# Tuning a minibinder against GlpE, side chain by side chain

Our target is the thiosulfate sulfurtransferase GlpE from Flavobacteriales.

Target sequence: MLKLFFYTLLVFLQSPFIQDVNKEEVENLLDKKILILDLRTEKEFMSGNIQGSFNLDFQKSEFIDNLENLDKNNEYMIYCMSGNRSRKASLIMKSLGFKVIYHYKNGYKDWIKD

Starting minibinder: DEEEDPDEGLTPEEKAEKKEYAKEIKEEVVEILKEEGLDPKNPDNLMLKYHLMKVFMRQVYGGKYSFSKKQVAEIAAA

Modelled complex:
Amino acid sequence: MLKLFFYTLLVFLQSPFIQDVNKEEVENLLDKKILILDLRTEKEFMSGNIQGSFNLDFQKSEFIDNLENLDKNNEYMIYCMSGNRSRKASLIMKSLGFKVIYHYKNGYKDWIKD
Amino acid sequence: DEEEDPDEGLTPEEKAEKKEYAKEIKEEVVEILKEEGLDPKNPDNLMLKYHLMKVFMRQVYGGKYSFSKKQVAEIAAA
Repeated sequence: MLKLFFYTLLVFLQSPFIQDVNKEEVENLLDKKILILDLRTEKEFMSGNIQGSFNLDFQKSEFIDNLENLDKNNEYMIYCMSGNRSRKASLIMKSLGFKVIYHYKNGYKDWIKD
Repeated sequence: DEEEDPDEGLTPEEKAEKKEYAKEIKEEVVEILKEEGLDPKNPDNLMLKYHLMKVFMRQVYGGKYSFSKKQVAEIAAA
């Protein structure tokens, strides 16, 4: 009982890292083998997104189910509109054992700026 | 909607254990939010609490007890 609960907490604490990235760093990452997750709603995604990204809506109850289908050893970049949803999603992904997460904290709002 | 009660068939002892597991999981989720500088009582963090509750309820205790969507939401909101 407590042993299993403690073990789950230890896994969460040992998850590696979340690295914030700015727009220039995102552009450099696009040349590499990373998977880009757009955490916005489907409507937001269809209105415009970072090319090559996959939509996984943070606000849907299925969000966890969708994350559990991903290979946690891959490198991911995550974003939303302005960073709020994606910061919270990074904590969830850490708790699920994702190894490397790049967080585009300024989000799609920043991506579409001049 | 609630078509099936996830507590159906549980003994009084199992219901008490399930309640204690939920309490322990919520306490850990609250501590994670505090460590990250997020207010556990701020409604803006409710979806995060909900998702973390689901993660730990599936991982901890080998998934011994099922929680409905309603039960998870109520525990996260409390």

Every structure and binding verdict we discuss comes from computation rather than experiment.

## Step 1: L48D/H51F/K64I

We begin with L48D/H51F/K64I. The binder's Leu48 rests against the target's Lys88 and Ile92. His51 hydrogen-bonds to the backbone of target Phe58 and nestles among Phe58, Phe63, Ile64 and Ile92, while Lys64 has no lasting contact.

The combination is predicted to be strongly deleterious, and no reliable complex emerges. Aspartate would put a charge against a greasy surface, and phenylalanine cannot make histidine's hydrogen bond. Either could be responsible.

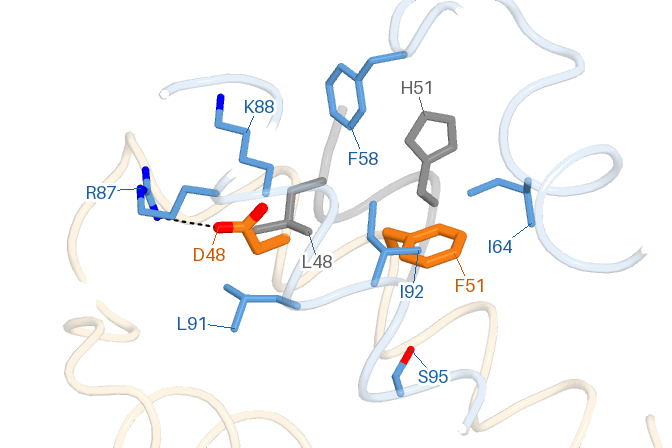
H51F and L48D near target Phe58, Ile64, Lys88 and Ile92, with old side chains in gray, new ones in orange and target residues in blue. Only one of the repeated predictions is pictured each time, with dashes for its possible hydrogen bonds; the text counts only contacts that most of the models share.

## Step 2: E24W/R58Y/Y61I

Back on the starting design, we try E24W/R58Y/Y61I. The binder's Glu24 and Tyr61 both lean on target Phe5, and Arg58 forms salt bridges with target Asp65 and Glu68.

This variant underperforms in silico. Trp24 still meets Phe5, but Tyr58 and Ile61 find no stable partner and the binder shifts, costing His51 its hold on target Phe58. Removing a positive charge from beside acidic residues plausibly contributes.

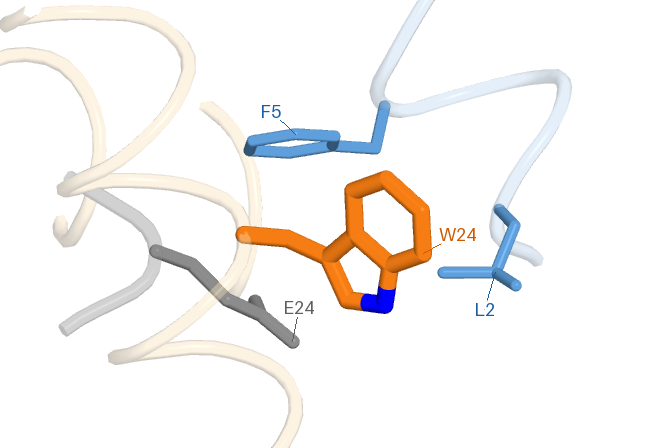
E24W beside target Leu2 and Phe5.

## Step 3: E28Q/E36K/L48I

Next comes E28Q/E36K/L48I. On the binder, Glu28 lies against target Phe5, and Leu48 against Lys88 and Ile92. Glu36 pairs with target Arg87 through a salt bridge and a backbone hydrogen bond, and also touches Leu91.

Binding is predicted to be far weaker, with no dependable placement of the binder. Two mutations look mild, but E36K brings a positive charge up to an arginine. That repulsion is our leading suspect, though it is not tested alone.

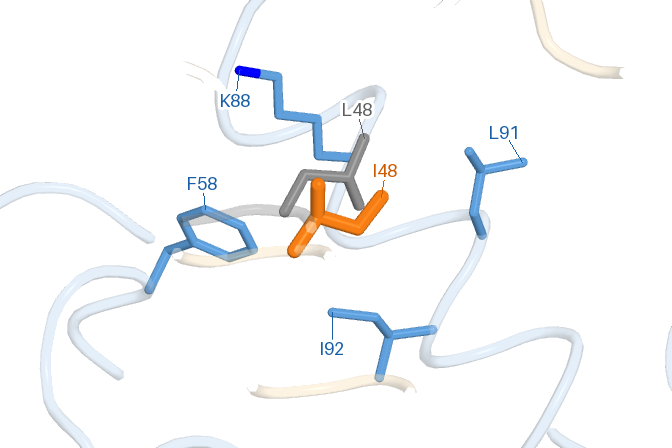
L48I among target Phe58, Lys88, Leu91 and Ile92.

## Step 4: E24I/D44E

In E24I/D44E, we replace the binder's Glu24, which contacts target Phe5, and Asp44, which has a backbone hydrogen bond with target Lys88.

The pair is predicted to be neutral, so we keep the parent sequence. Glu44 retains that bond and adds a salt bridge to Lys88 and a hydrogen bond to target Asn84. Ile24 only grazes target Met1, however, and binder Glu28 and Phe56 lose packing. Gains and losses may cancel.

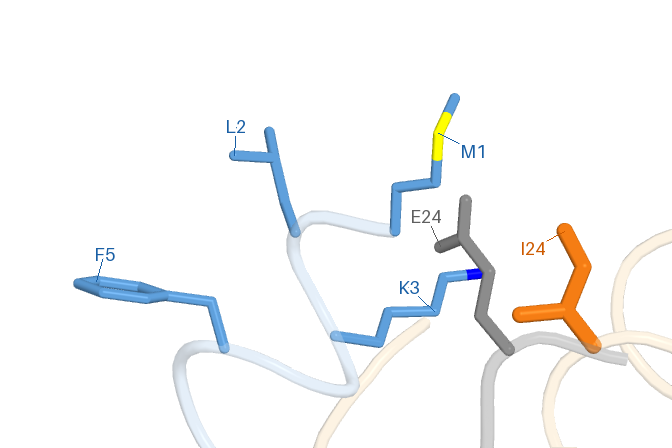
E24I near target Met1, Leu2, Lys3 and Phe5.

## Step 5: D1S/N42D/Q59R

Now consider D1S/N42D/Q59R. The binder's Asp1 and Asn42 sit in loops with no regular target contact. Gln59, on the second helix, just brushes target Ser95 and Leu96.

The variant is predicted to bind more tightly and becomes the parent sequence. Ser1 and Asp42 stay out of the interface, while Arg59 lies against Leu96 and hydrogen-bonds to the backbone of Ser95. Arginine offers both a long nonpolar stem and a hydrogen-bonding tip, making it the likeliest contributor of the three.

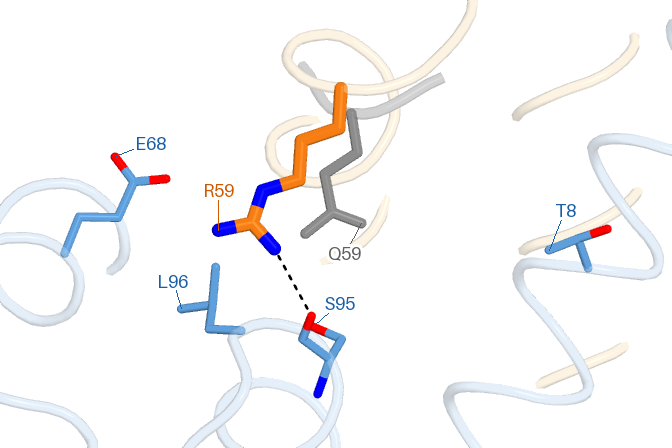
Q59R with target Thr8, Glu68, Ser95 and Leu96.

## Step 6: Y21M/Y65F

Y21M/Y65F changes two binder tyrosines, one in the first helix and one in a loop. Neither consistently touches the target.

In silico, the double mutant outperforms the parent sequence, and we carry it forward. Met21 and Phe65 make no steady contact either. Elsewhere, binder Glu24 now packs against target Met1 and hydrogen-bonds to its backbone, and Glu28 meets target Leu4. The first helix may be seated better, but any such effect is indirect.

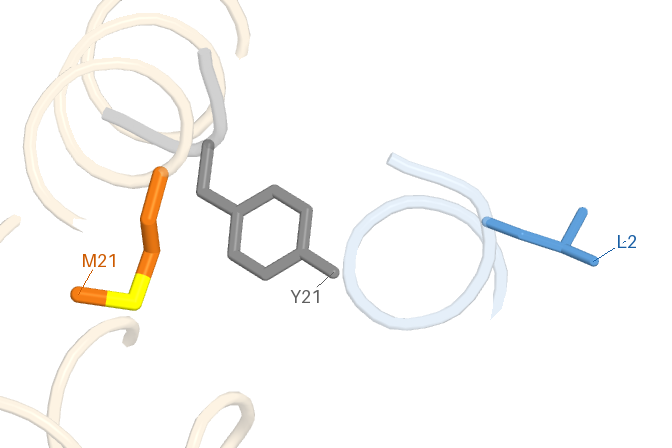
Y21M near target Leu2.

## Step 7: D44E/Y50R/K69E

We turn to D44E/Y50R/K69E. The binder's Asp44 has its backbone hydrogen bond with target Lys88, Tyr50 rests on target Ser61, and Lys69 skims Ser61 and Glu62.

Here the mutations are predicted to be strongly deleterious. The binder moves, Glu44 hardly reaches Lys88, and neither Arg50 nor Glu69 holds a contact. Since D44E was part of a neutral variant in step 4, suspicion falls more on the other two, particularly the loss of the tyrosine ring.

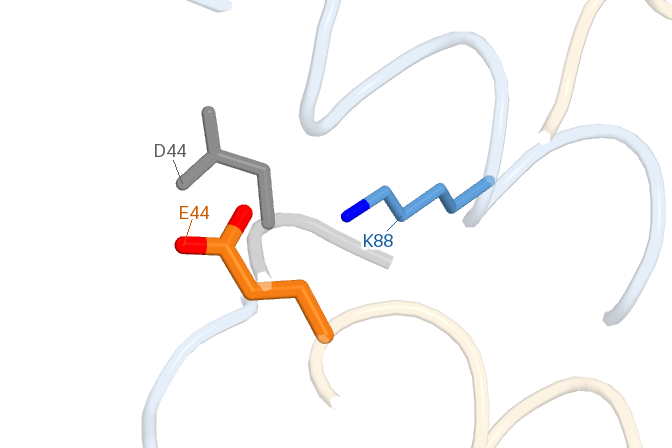
D44E beside target Lys88.

## Step 8: I32Y/V55M/Y61V

With I32Y/V55M/Y61V, we alter binder Ile32, which touches target Phe12, and Val55, which fits against target Ile64, Ser95 and Leu96. Tyr61 currently hydrogen-bonds to the backbone of target Met1.

The result is predicted to bind more weakly. Tyr32 contacts target Leu10 instead, Met55 gives up Ile64, and Val61 loses touch with the target. Binder Leu52 also comes off target Ile92. Larger side chains may fit these surfaces poorly, but we cannot separate that from the lost hydrogen bond.

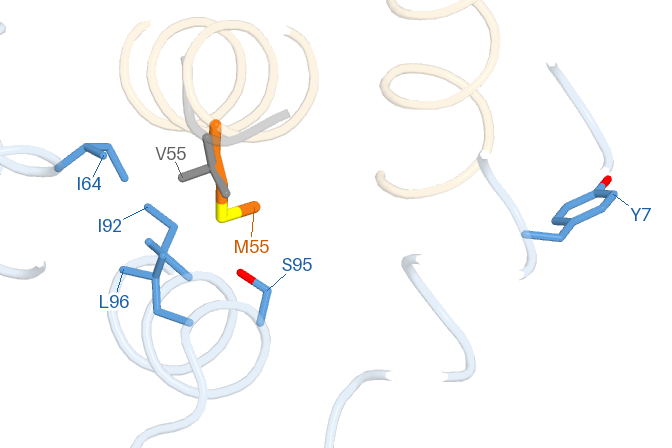
V55M among target Tyr7, Ile64, Ile92, Ser95 and Leu96.

## Step 9: K69Y

K69Y is a single mutation in the binder's third helix, where Lys69 makes only glancing contact with target Ser61 and Glu62.

It is predicted to be beneficial, and this becomes our parent sequence. Yet Tyr69 has no persistent contact with the target. We can credit the mutation, since it comes alone, but the contacts do not tell us why it helps.

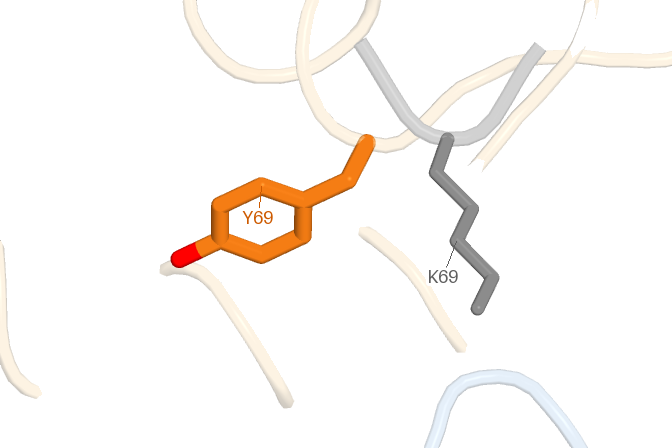
K69Y, with the old binder laid onto the new pose and no target residue close enough to draw.

## Step 10: E24W/D44Y

E24W/D44Y swaps two acids for aromatics. Binder Glu24 packs against target Met1 and bonds to its backbone. Asp44 now hydrogen-bonds to target Asn84 and holds Lys88 through a salt bridge and a backbone hydrogen bond.

The variant underperforms badly in silico, yielding no trustworthy complex. Trp24 still allowed a docked structure in step 2, which points tentatively to D44Y. Tyrosine is bulky and cannot supply the charge that complements Lys88.

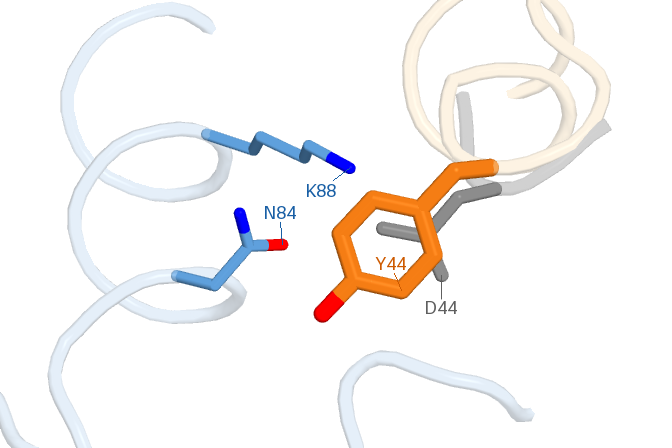
D44Y near target Asn84 and Lys88.

## Step 11: E24Q/I25Y/R59V

In E24Q/I25Y/R59V, we again replace binder Glu24 at target Met1, along with Ile25, which grazes target Leu4. Arg59 now lies along target Tyr7 and Leu96, bonds to the Leu96 backbone and forms a salt bridge with Glu68, though the like-charged Lys72 is close.

This set is predicted to bind much more weakly. Gln24 scarcely meets Met1, Tyr25 has no stable contact, and Val59 only brushes Glu68 and Leu96. Valine lacks arginine's reach and charge, which probably explains part of the loss.

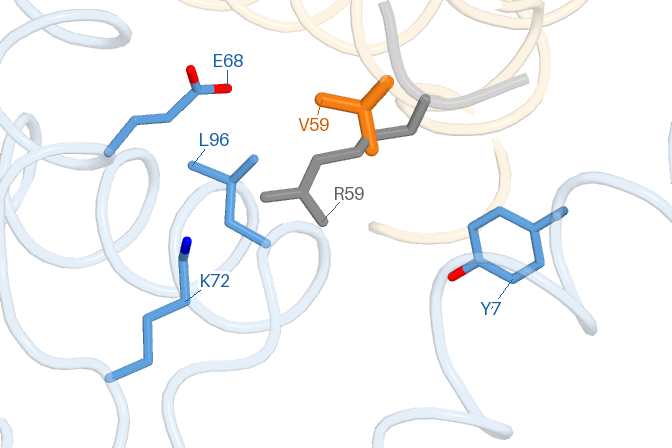
R59V with target Tyr7, Glu68, Lys72 and Leu96.

## Step 12: R59K

R59K changes that same binder arginine alone, with its packing on target Tyr7 and Leu96, its backbone bond to Leu96 and its salt bridge to Glu68.

The swap is predicted to be neutral, and Arg59 stays. Lysine keeps Tyr7 and the Glu68 salt bridge while letting go of Leu96. We can infer that a long, positive side chain matters more here than the particular contacts with Leu96.

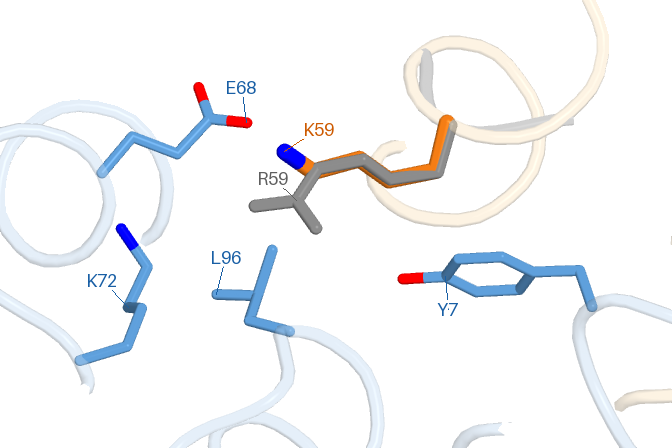
R59K with target Tyr7, Glu68, Lys72 and Leu96.

## Step 13: H51D

Now take H51D. The binder's His51 is surrounded by target Phe58, Phe63, Ile64 and Ile92, and hydrogen-bonds to the Phe58 backbone.

On its own, this mutation is predicted to be strongly deleterious. Asp51 retains Ile64 and Ile92 but loses both phenylalanines and the hydrogen bond, and the binder shifts. The pocket seems to want a ring that can also donate a hydrogen bond. Aspartate offers neither feature, and the phenylalanine of step 1 offers only the ring.

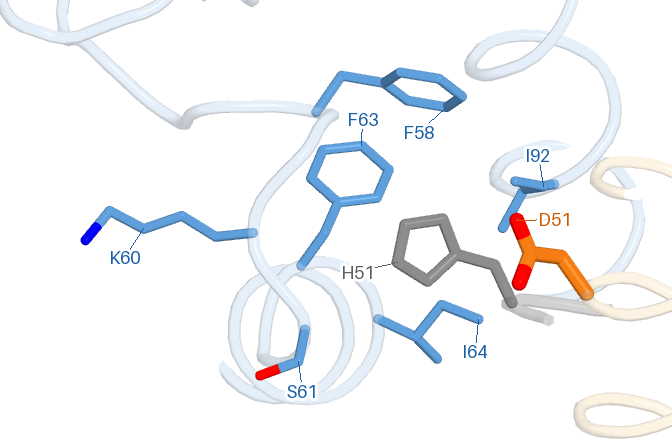
H51D among target Phe58, Ser61, Phe63, Ile64 and Ile92.

## Step 14: L38E

L38E sits in a binder loop, where Leu38 leans against target Arg87.

In silico it performs about as well as the parent sequence, which we retain. Glu38 makes a salt bridge with Arg87. Nearby, binder Glu36 loses its backbone hydrogen bond with Arg87 and pairs with target Lys94. A new salt bridge need not be a net gain, perhaps because it replaces contacts that were already useful.

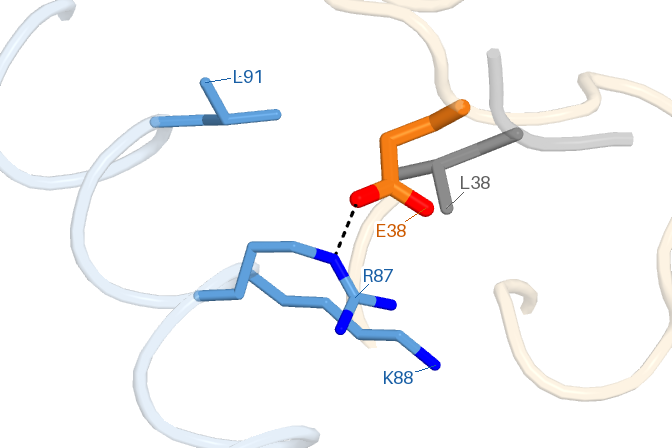
L38E near target Arg87, Lys88 and Leu91.

## Step 15: I25L

I25L rearranges the branching of binder Ile25, a side chain that only just reaches target Leu4.

The prediction is neutral, so Ile25 remains. Leu25 packs more fully against Leu4, and binder Phe56 picks up target Thr8 and Ser95, while Arg59 loses its bond to the Leu96 backbone. This edge of the interface appears to accept either aliphatic shape.

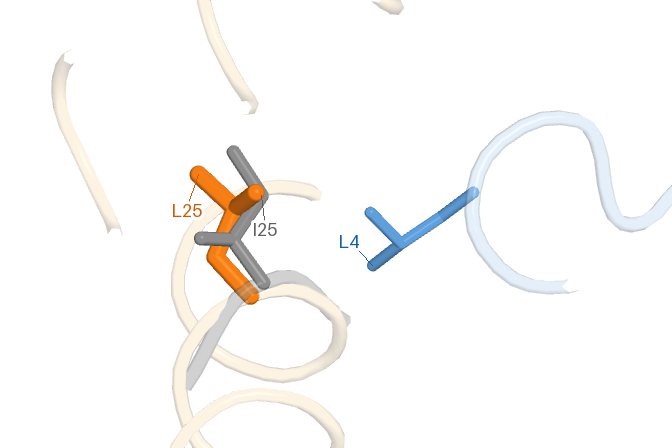
I25L beside target Leu4.

## Step 16: Y50E

With Y50E, we replace the binder tyrosine whose only steady partner is target Ser61.

Binding is predicted to be much weaker. Glu50 makes no lasting contact, and more distant interactions slip too, including binder Glu24 with target Met1 and Val55 with Ser95. Arginine also failed to hold Ser61 in step 7. The ring may help position the helix, so a modest-looking contact can belong to an important residue.

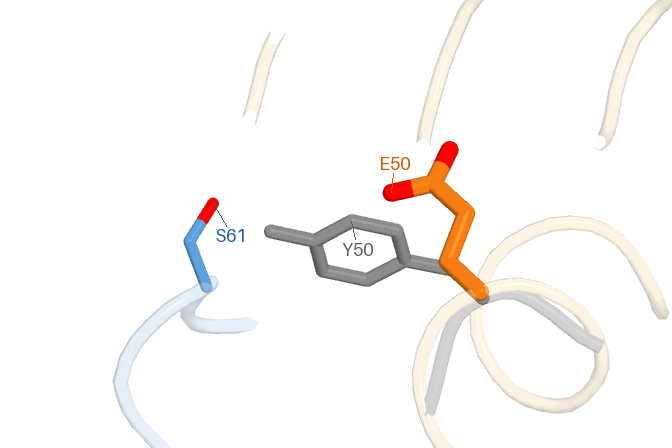
Y50E beside target Ser61.

## Step 17: R58N/R59V/V60L

R58N/R59V/V60L changes three neighbors on the binder's second helix. Arg58 forms a salt bridge with target Asp65, Arg59 engages Tyr7, Glu68 and Leu96, and Val60 sits against Lys3, Leu4 and Tyr7.

Together they are predicted to be strongly deleterious, leaving no credible binding arrangement. Both positive charges facing the acidic patch disappear, a likely cause that fits steps 2 and 11. The larger Leu60 may also crowd the target's first helix.

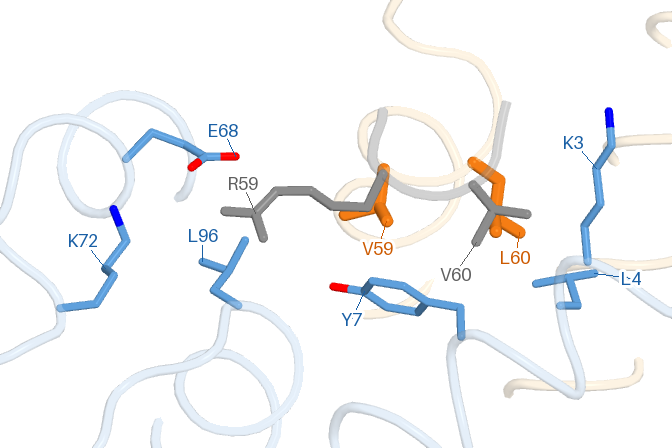
V60L and R59V, laid onto the earlier design's pose, near target Lys3, Leu4, Tyr7, Glu68 and Leu96.

## Step 18: E28D/E36K/K54R

Next is E28D/E36K/K54R. Binder Glu28 packs against target Leu4 and Thr8 and hydrogen-bonds to Thr8. Glu36 has a backbone hydrogen bond with target Arg87 and touches Leu91, while Lys54 bonds to the backbone of target Ser61.

The variant falls far short of the parent sequence in silico, and its placement is too uncertain to read contacts from. As in step 3, E36K accompanies two conservative mutations, again suggesting repulsion from Arg87. Both variants also alter Glu28, however, so that position could be responsible.

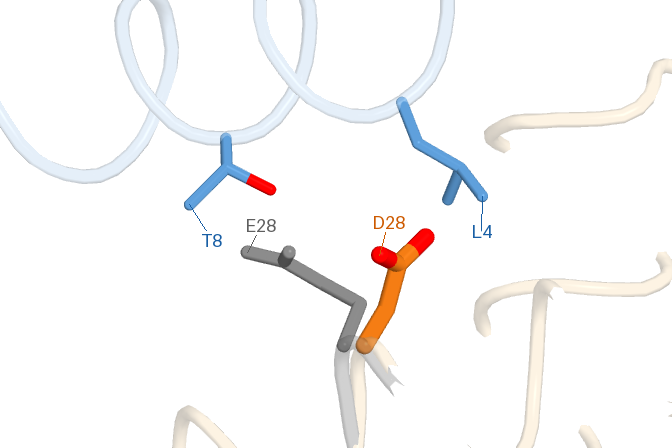
E28D, laid onto the earlier design's pose, near target Leu4 and Thr8.

## Step 19: V55D

V55D replaces binder Val55, which is tucked against target Ile64, Ser95 and Leu96.

This mutant is predicted to bind far more weakly. Asp55 hydrogen-bonds to Ser95, but the hydrophobic packing goes and the binder shifts, pulling Tyr50 off target Ser61. That bond probably cannot repay the cost of placing a charge among nonpolar side chains. Methionine also lost Ile64 in step 8, suggesting that shape matters too.

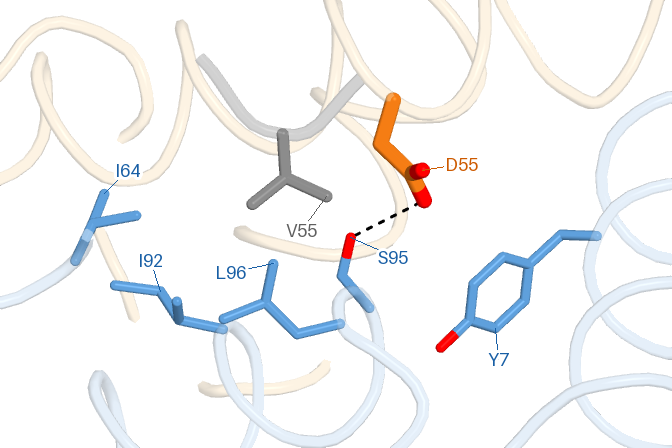
V55D among target Tyr7, Ile64, Ile92, Ser95 and Leu96.

## What the target asks of a binder

The best design is the one from step 9, carrying D1S/Y21M/N42D/Q59R/Y65F/K69Y. It has a confidently modelled interface and is predicted to bind far more tightly than the starting design. Of its mutated residues, only Arg59 steadily contacts the target.

Final minibinder: SEEEDPDEGLTPEEKAEKKEMAKEIKEEVVEILKEEGLDPKDPDNLMLKYHLMKVFMRRVYGGKFSFSYKQVAEIAAA

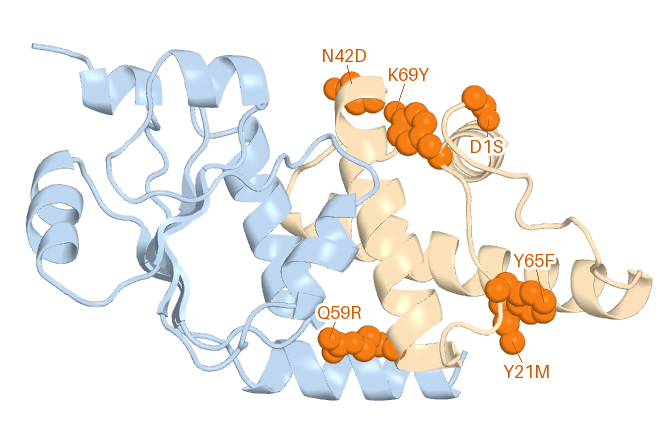
The final complex, with the target in pale blue, the binder in pale orange and side chains that differ from the start as orange spheres.

The predictions favor a second binder helix that covers the target's hydrophobic surface around Phe58, Ile64, Ile92 and Leu96. Single mutations give the firmest support to binder His51 as a hydrogen-bonding ring, Val55 as a compact nonpolar side chain and Tyr50 as a ring against target Ser61. Binder Leu48 and Leu52 complete that packing, while Phe56 and Val60 meet target Leu4 and Tyr7.

Around this core, the predictions favor complementary charges, though most of that evidence comes from combined mutations. On the binder, this means an acid at 44 for target Lys88, arginine at 58 for Asp65, and arginine or lysine at 59 for Glu68. Glu36 belongs near target Arg87, and Glu28 against Leu4 and Thr8. Binder positions 25 and 38 allow some latitude, and tyrosine is preferred to lysine at 69 for reasons the contacts leave unexplained.

Above all, the predictions argue against acids at binder positions 50, 51 and 55. More tentatively, they warn against lysine at 36, a bulky aromatic at 44 and removing the positive charges at 58 and 59.